# Supplementary Note: Side-chain swaps in a 72-residue minibinder against 6-carboxy-5,6,7,8-tetrahydropterin synthase

The target is bacterial 6-carboxy-5,6,7,8-tetrahydropterin synthase, or one domain of it.

Target sequence: MVYLTRRYRFSAAHRLHNDALTAEENARVYGKCNNPYGHGHNYALEVTLAGPINAQTGMVYDLAALDHTVEQEVLERFDHTHLNLDVDNFRTRVPTTENLCIEIFNLLRDTLNGAGPDGAHLKRVRLEETSSNSFEYEGG

Starting binder sequence: NIAEAVYEAFRDGDFDLVDAGVSESEKEKIFEDPEEFLEYLIEEAGEGLLSEEDQEDALAHIRIQKRAFERR

Here is the predicted structure of the unmutated complex.
């Protein structure tokens, strides 16, 4: 079993806000992250596949196909966006980096899992929000 | 100063430039011409402090905040 990790980046803004809470509760729970205009991050995205090495190519997965999938399913949706305003799935869900990490995993799961005869699969999505904050999701 | 705030945003990875102590009239000027504001930031930071990628990221964040400001 070999792990292949590719790194990507995108820039987006978000506001942490929950309509089920009062304004005072939102300010208390989210603090500065409840700013009505939102705030931005330069996210680093790591996509990890796990699988055997293909005997003919010597690779776990086609890197160009992986990059194309991530560009189509993730970067085109989120890069240069305000998650609350521009992304349908976050109109009703709080766009925490935890939730974004899960969303990215789910967007990639079906396309990447079982795509080749050797059965490489999506093992993990990791998002780095800042140099101090990162989040990982493995599908469980 | 606004140029310092942008530098700190890239250092910290938390781009809250326009909301953190920037007056409404300053926001209006910034959002009127994001590219002109980027040119101002480059001049204040000095040549070479912002890579081409950092400049693109800064412009993206200014434009994202412009959309939020316009929808308020």
């Amino acid at each position: 079993m070999v792990y292949l990790t590719r790194r990507y980046r995108f820039s987006a803004a978000h506001r942490l806000h929950n309509d089920a809470l009062t304004a005072e509760e939102n300010a208390r729970v989210y603090g500065k992250c409840n700013n009505p205009y939102g705030h931005g991050h330069n996210y680093a995205l790591e996509v990890t596949l796990a699988g055997p090495i293909n005997a003919q190519t010597g690779m776990v997965y086609d890197l160009a196909a992986l990059d194309h999938t991530v560009e189509q399913e993730v970067l085109e949706r989120f890069d240069h966006t305000h998650l609350n305003l521009d992304v349908d799935n976050f109109r009703t869900r709080v766009p925490t980096t935890e939730n974004l990490c899960i969303e990215i995993f789910n967007l990639l799961r079906d396309t990447l899992n079982g795509a080749g005869p050797d059965g490489a699969h999506l093992k993990r999505v990791r998002l780095e929000e800042t140099s101090s904050n990162s989040f990982e999701y493995e599908g469980g | 100063n606004i140029a310092e705030a942008v530098y700190e945003a890239f250092r910290d990875g938390d781009f809250d430039l326009v909301d953190a102590g920037v007056s409404e009239s300053e926001k209006e000027k910034i959002f009127e011409d994001p590219e002109e504001f980027l040119e101002y930031l480059i001049e204040e930071a000095g040549e070479g402090l912002l890579s081409e990628e950092d400049q693109e990221d800064a412009l993206a964040h200014i434009r994202i905040q412009k959309r939020a400001f316009e929808r308020r």

The structures and binding effects described here are all computational inferences, not observations.

## Step 1: Arg71→Gln

The Arg71→Gln change was predicted to be neutral for binding, so the starting design remained the best design so far. Binder residue 71 sits near the end of helix 4. The original arginine lay against target Leu85 and formed a salt bridge with target Asp86. Glutamine, shorter and uncharged, kept only slight contact with Leu85 and lost the charge pairing. A likely reason that this cost so little is that binder Arg67, also on helix 4, formed its own salt bridge with Asp86.

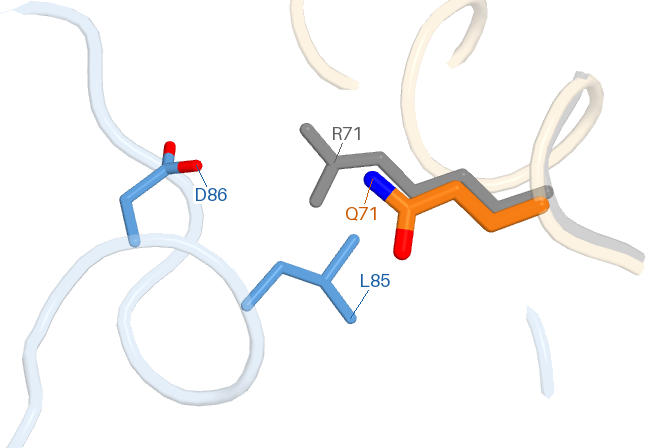
Close-up of Arg71→Gln, with the old side chain in gray, the new one in orange, and target residues Leu85 and Asp86 in blue. Dashes in these pictures mark polar contacts in a single prediction; the description keeps to bonds found in a majority of the models.

## Step 2: Asp14→Phe with His61→Asn

Together, Asp14→Phe and His61→Asn were predicted to weaken binding to the target by a large margin, and neither was kept. Asp14 lies in a binder loop and had no steady contact with the target. His61, on helix 4, packed against target Ser11, Gly40 and His41 and hydrogen-bonded to target Asn42. The model did not settle on a reliable placement for either new side chain, so the new contacts cannot be read. Asparagine is smaller than histidine and has no ring, which may have left the contact surface at position 61 poorly filled, but the pair does not show which swap did the damage.

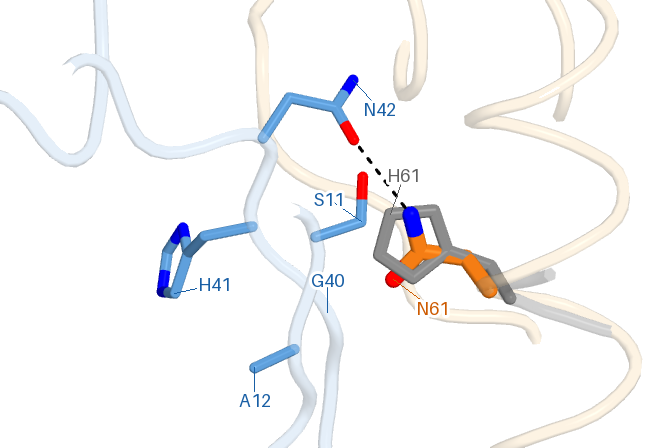
Close-up of His61→Asn, with target residues Ser11, Ala12, Gly40, His41 and Asn42.

## Step 3: Asp16→Gly

In this model, Asp16→Gly appeared to leave the binder no better or worse at binding the target, and the best design so far was unchanged. Asp16 sits in the same binder loop as Asp14, and its side chain hydrogen-bonded to target Asn35. Glycine has no side chain to replace that bond, and it made only slight contact with target Asn35 and Gly38. The hydrogen bond therefore seems to have contributed little in this version of the binder, perhaps because it lay in a polar, loop-against-loop region.

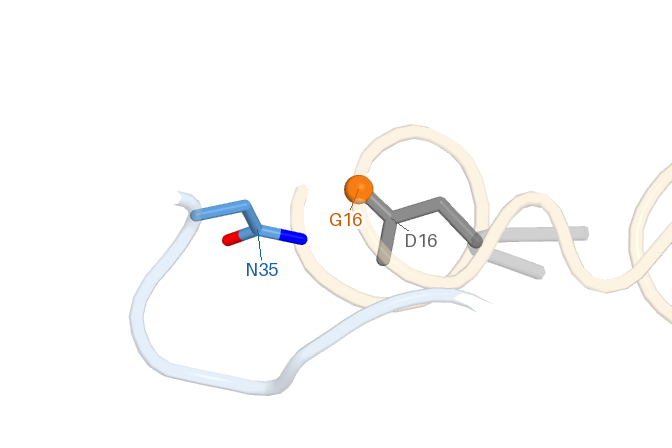
Close-up of Asp16→Gly beside target residue Asn35, with the old binder laid onto the new pose.

## Step 4: Ala60→Met

The Ala60→Met change was predicted to hurt binding badly, and it was not carried forward. Ala60 is on helix 4, where its small methyl group packed against target His80. Methionine is much longer, and the model gave no dependable position for it, so no replacement contacts can be described. The likeliest reading is one of size: a side chain this long may not fit where alanine had sat close to the target.

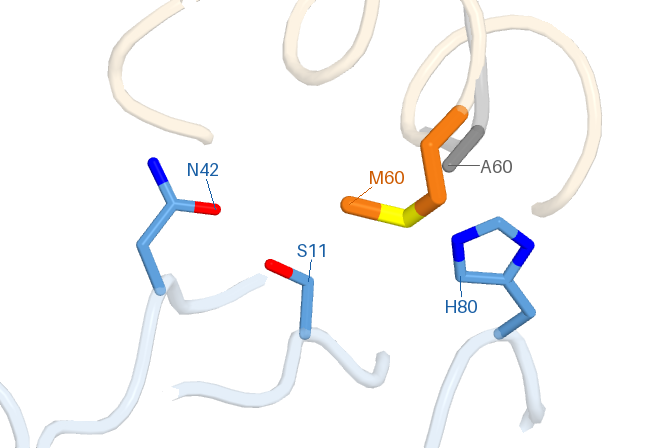
Close-up of Ala60→Met, with target residues Ser11, Asn42 and His80.

## Step 5: Arg71→Met

Arg71→Met was predicted to leave binding to the target unchanged, so the best design so far stayed as it was. The arginine's packing on target Leu85 shrank to a slight touch, and its salt bridge with target Asp86 disappeared. Elsewhere, binder Val18 gained packing on target Asn35, while Asp19 lost its packing on Tyr37, Asp57 its hydrogen bond to Asn42, and Ile64 its packing on Ala12. Like glutamine, methionine carries no charge, so this result also suggests that the positive charge at position 71 is dispensable.

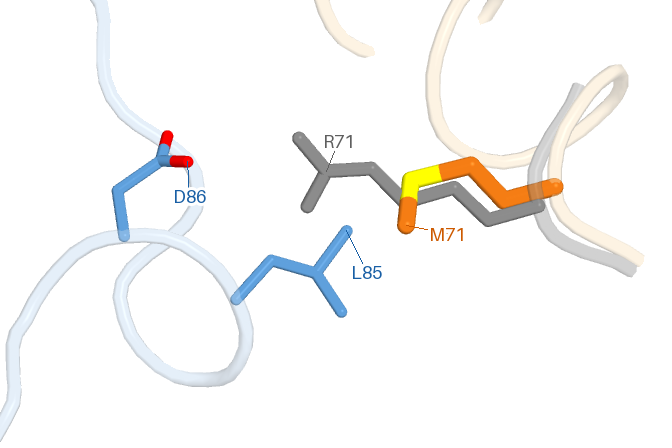
Close-up of Arg71→Met, with target residues Leu85 and Asp86.

## Step 6: Arg67→Gln

In this model, Arg67→Gln appeared to leave the binder worse at binding the target, and the swap was dropped. Arg67 sits on helix 4, one turn before Arg71. Its side chain hydrogen-bonded to the backbone of target His80 and formed a salt bridge with target Asp86. Glutamine lost both interactions and made only slight contact with Asp86. New contacts from binder Val18 to Asn35 and Tyr37, and a salt bridge from Asp19 to Lys32, did not make up the difference. The loss of a positive charge facing an acidic residue is the probable cause.

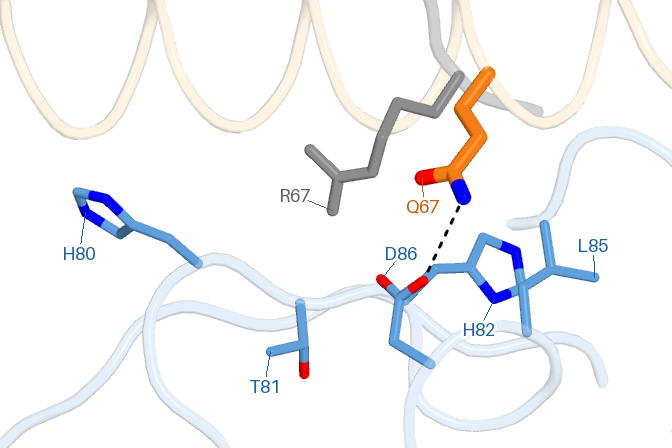
Close-up of Arg67→Gln, with target residues His80, Thr81, His82, Leu85 and Asp86.

## Step 7: Asp14→Glu with His61→Tyr

The combined Asp14→Glu and His61→Tyr change was predicted to hurt binding severely, and the best design so far was retained. Asp14 had no steady target contact, whereas His61 packed on target Ser11, Gly40 and His41 and hydrogen-bonded to Asn42. Neither new side chain was placed reliably by the model. Tyrosine keeps an aromatic ring but is larger than histidine, so crowding on helix 4 is a reasonable suspicion. The two swaps came together, however, and their effects cannot be separated here.

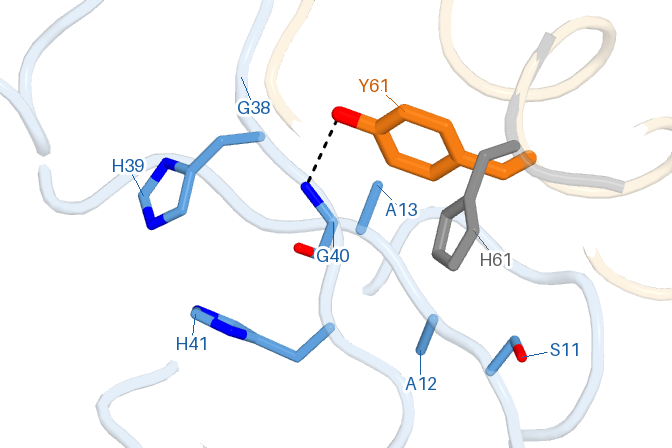
Close-up of His61→Tyr, with target residues Ser11, Ala12, Ala13, Gly38, His39, Gly40 and His41.

## Step 8: Asp14→Asn

Asp14→Asn was predicted to leave binding to the target unchanged, and it was not adopted. This loop swap removes a negative charge while keeping nearly the same size and shape. Neither the aspartate nor the asparagine held a steady contact with the target, which fits the absence of any clear effect.

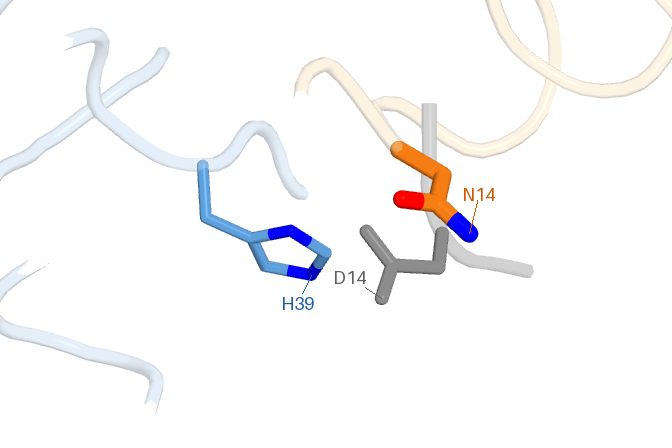
Close-up of Asp14→Asn near target residue His39, with the old binder laid onto the new pose.

## Step 9: Glu53→Val with Ile64→Val

In this model, Glu53→Val and Ile64→Val together appeared to leave the binder worse at binding the target, so neither was kept. Both positions are on helix 4. Glu53 packed against target Arg9 and formed a salt bridge with it; Val53 had no steady target contact. Ile64 packed on target Ala12, His80, Thr81 and His82, while the shorter Val64 reached only Thr81 and His82. Binder Asp57 also lost its contacts with Asn42, although Val18, Asp19 and Glu24 gained contacts elsewhere. Reduced side-chain reach probably contributed, but the share of each swap is unknown.

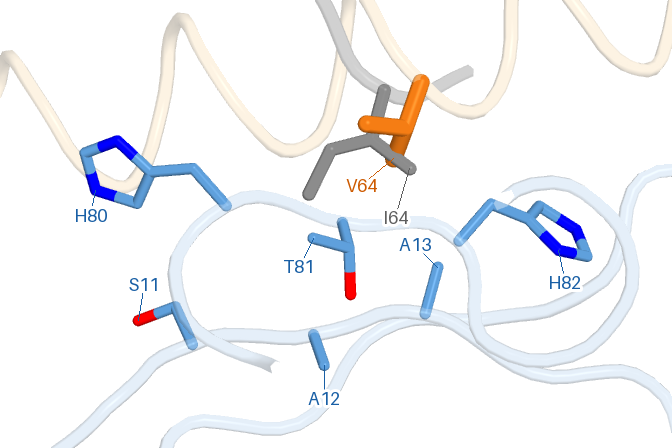
Close-up of Ile64→Val, with target residues Ser11, Ala12, Ala13, His80, Thr81 and His82.

## Step 10: Glu53→Gln

The Glu53→Gln change was predicted to help binding, and the glutamine was carried forward into a new best design so far. The swap keeps the side chain's length but removes its negative charge. Gln53 still packed on target Arg9, though the salt bridge was gone, and binder Asp19 lost its packing on Tyr37. These contacts do not explain the gain. They do show that the packing on Arg9 could survive without a charge at position 53.

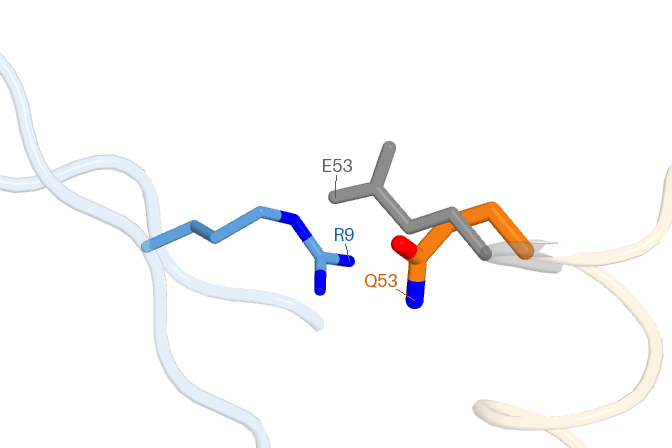
Close-up of Glu53→Gln, with target residue Arg9.

## Step 11: Asp14→Glu with Phe69→Ile

Asp14→Glu combined with Phe69→Ile was predicted to leave binding to the target unchanged, and the design carrying Gln53 remained the best so far. In that design, Asp14 packed on target His41, and Glu14 did the same. Phe69, on helix 4, packed on target Tyr37, as did Ile69. Binder Gln65 gained a hydrogen bond to the backbone of Gly38, while binder Arg72 came close to the like-charged target Arg15. Each swap preserved the character of the original residue, acidic or greasy, which may be why little changed.

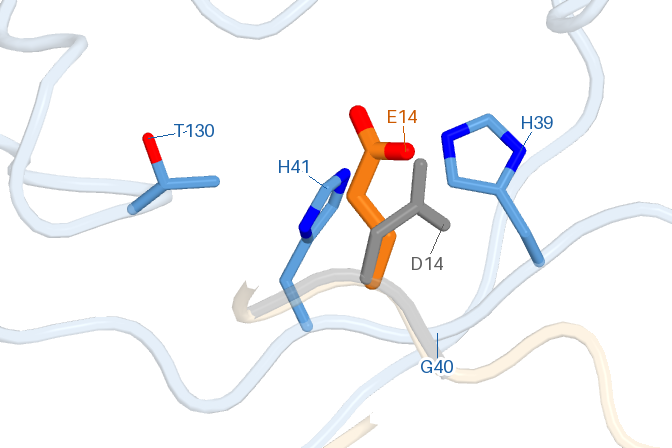
Close-up of Asp14→Glu, with target residues His39, Gly40, His41 and Thr130.

## Step 12: Arg11→Lys

In this model, Arg11→Lys appeared to leave the binder worse at binding the target, and it was set aside. Position 11 is at the end of helix 1, and neither arginine nor lysine there had a steady target contact. Nearby, binder Phe10 gained packing on Asn42, and the backbones of Asp12 and Gly13 gained hydrogen bonds to those of Ser131 and Asn42. Binder Asp57 lost its hydrogen bond to Asn42. With more contacts gained than lost, the listed interactions do not account for the result.

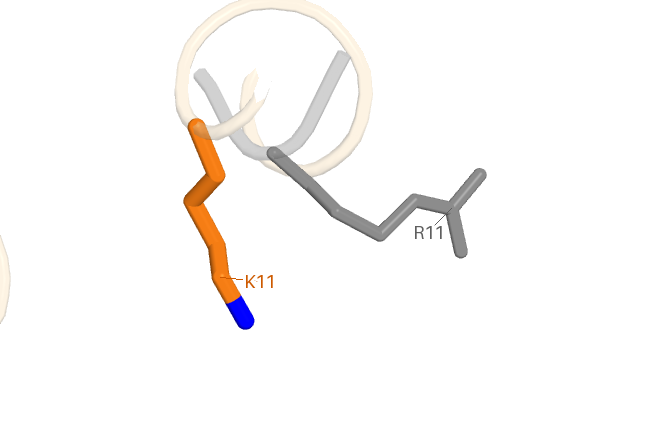
Close-up of Arg11→Lys, with no target residue near enough to be drawn.

## Step 13: His61→Phe

The His61→Phe change was predicted to hurt binding by a large margin, so histidine stayed in the best design so far. Phenylalanine packed on target Ser11, Gly40 and His41 as histidine had, and it also reached Ala12. What it could not keep was the hydrogen bond to Asn42. Around it, Gln53 lost its packing on Arg9, and Asp57 gave up its contacts with Asn42 and moved near the like-charged target Asp79. As a single swap, this isolates position 61, and it suggests that a ring without a polar group is not enough there.

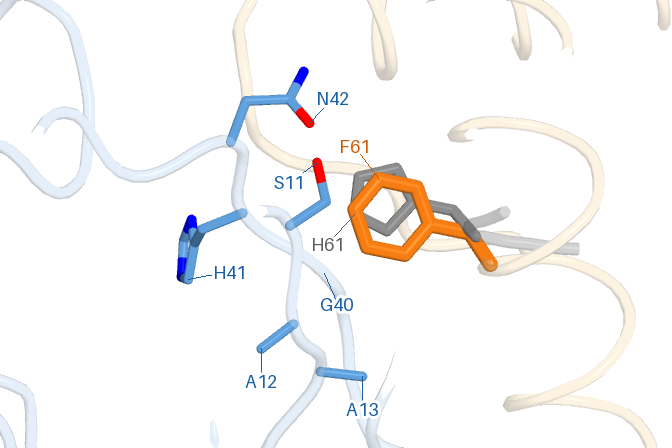
Close-up of His61→Phe, with target residues Ser11, Ala12, Ala13, Gly40, His41 and Asn42.

## Step 14: Asp57→Asn with Phe69→Asp

Asp57→Asn and Phe69→Asp together were predicted to weaken binding to the target greatly, and both were rejected. On helix 4, Asp57 formed a salt bridge with target Arg9 and both packed on and hydrogen-bonded to Asn42. Phe69 packed on target Tyr37. The model gave no trustworthy position for either replacement. One swap removes a charge that paired with Arg9, and the other puts a charge where a greasy ring had met an aromatic one. Either could be harmful, and the pair does not say which mattered more.

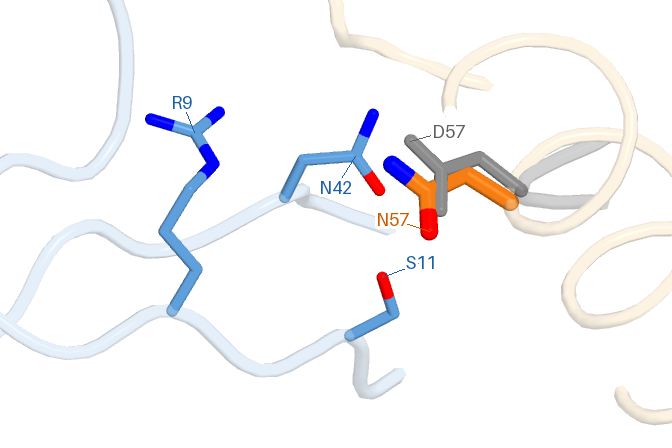
Close-up of Asp57→Asn, with target residues Arg9, Ser11 and Asn42.

## Step 15: Gln53→Tyr

In this model, Gln53→Tyr appeared to leave the binder worse at binding the target, and Gln53 was retained. Tyrosine still packed on target Arg9, so the local contact survived. Elsewhere on helix 4, Asp57 lost its hydrogen bond to Asn42, and Arg67 lost its hydrogen bond to the backbone of His80. The bulk of tyrosine may have shifted the helix slightly, at the expense of these neighbors.

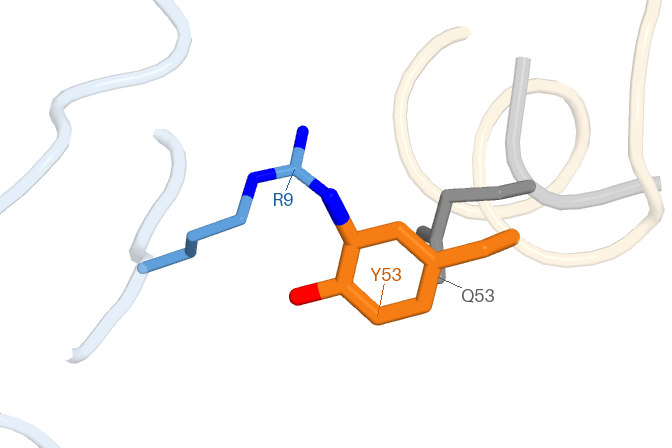
Close-up of Gln53→Tyr, with target residue Arg9.

## Step 16: Ala60→Val with Gln65→Ala

The paired Ala60→Val and Gln65→Ala change was predicted to be neutral for binding, and the best design so far did not change. Val60 packed on target His80 just as Ala60 had. Gln65, further along helix 4, had only grazed target Gly38, and Ala65 only grazed Tyr37. Valine is a modest increase in size, which probably explains why the contact with His80 was preserved.

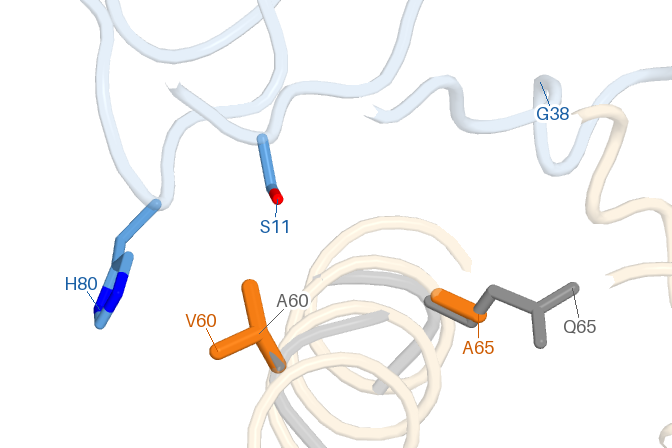
Close-up of Ala60→Val and Gln65→Ala, with target residues Ser11, Gly38 and His80.

## Step 17: Lys27→Leu with Arg63→Lys

Lys27→Leu and Arg63→Lys together were predicted to strengthen binding to the target, and both were carried forward into a new best design so far. Lys27, on helix 2, had made only slight contact with target Tyr37; Leu27 packed against it. Position 63, on helix 4, had no steady target contact before or after. A greasy side chain suits the aromatic ring of Tyr37, so Leu27 is the more plausible contributor, but the two swaps were not separated.

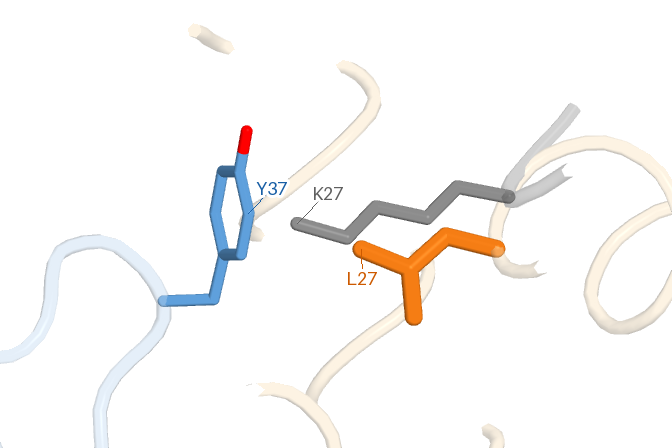
Close-up of Lys27→Leu, with target residue Tyr37.

## Step 18: Arg71→Pro

In this model, Arg71→Pro appeared to leave the binder far worse at binding the target, and arginine was kept. Proline had no steady contact, so the packing on target Leu85 and the salt bridge with Asp86 both vanished. In the loop, Asp14 lost its packing on His39 and His41, and Asp16 its hydrogen bond to Asn35. Since uncharged glutamine and methionine were tolerated here, lost charge is an unlikely explanation. Proline's tendency to disrupt helices is a better one.

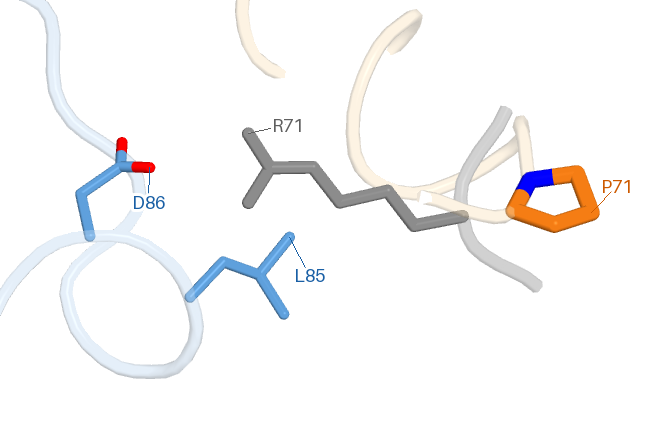
Close-up of Arg71→Pro, with target residues Leu85 and Asp86.

## Step 19: Ala45→Val

The Ala45→Val change was predicted to help binding, and it was carried forward. Position 45 is on helix 3 and had no steady target contact with either residue. The visible differences were in the loop: Asp14 exchanged its packing on target His41 for hydrogen bonds to His39 and His41, and Asp16 gained packing on Asn35. How a swap away from the interface would bring this about is not clear from the contacts.

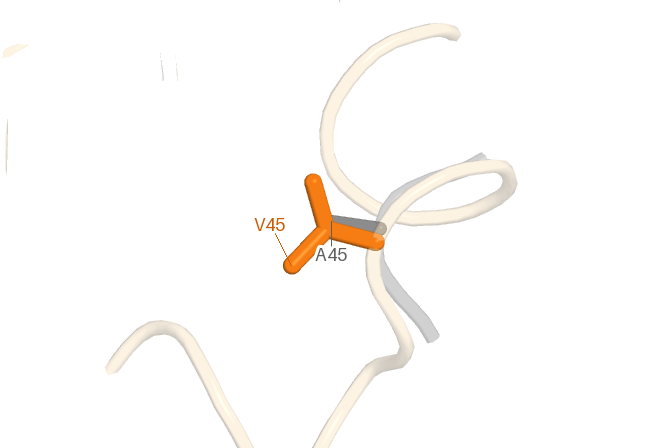
Close-up of Ala45→Val, with no target residue near enough to be drawn.

## Final sequence and complex

The overall best was the design reached with Ala45→Val, which also carries Glu53→Gln, Lys27→Leu and Arg63→Lys. It was predicted to bind far better than the starting design.

Final binder sequence: NIAEAVYEAFRDGDFDLVDAGVSESELEKIFEDPEEFLEYLIEEVGEGLLSEQDQEDALAHIKIQKRAFERR

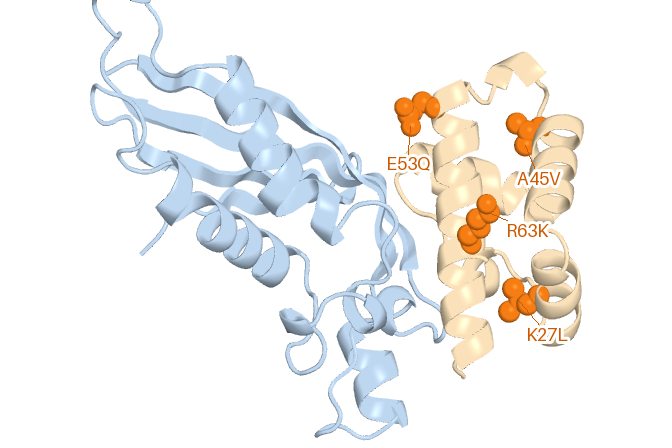
The whole final complex, with the target in pale blue, the binder in pale orange, and the side chains that differ from the start shown as orange spheres.

## What this target wants from a binder

The predictions favor a helix that lies across target strand residues Ser11, Gly40, His41 and Asn42, with histidine at binder position 61. This side chain should combine a ring with hydrogen-bonding ability: phenylalanine alone was predicted to be far worse, as were asparagine and tyrosine in pairs with other swaps.

Around it, position 60 calls for a small residue beside His80. Alanine served well, valine was tolerated alongside another swap, and methionine should be avoided. Position 64 suits isoleucine, though its trimming to valine was tried only with a second change. Arginine at 67 is favored for pairing with Asp86. Position 71 is more forgiving of lost charge, but not of proline.

Near target Arg9, glutamine was preferred to glutamate at position 53, and tyrosine was worse. Aspartate at 57 supplies a salt bridge to Arg9 and is best kept, although its one replacement came with another swap. Target Tyr37 wants greasy neighbors such as Leu27 and Phe69; isoleucine at 69 appeared acceptable, while aspartate there is a risk, with both judged only in pairs.

The loop acids at 14 and 16 seemed replaceable in the starting design, but they make more contacts in the final one, so that tolerance may not carry over. Finally, positions 11 and 45 affected the predictions without steady target contacts, a reminder that residues outside the interface can matter for reasons the contacts do not reveal.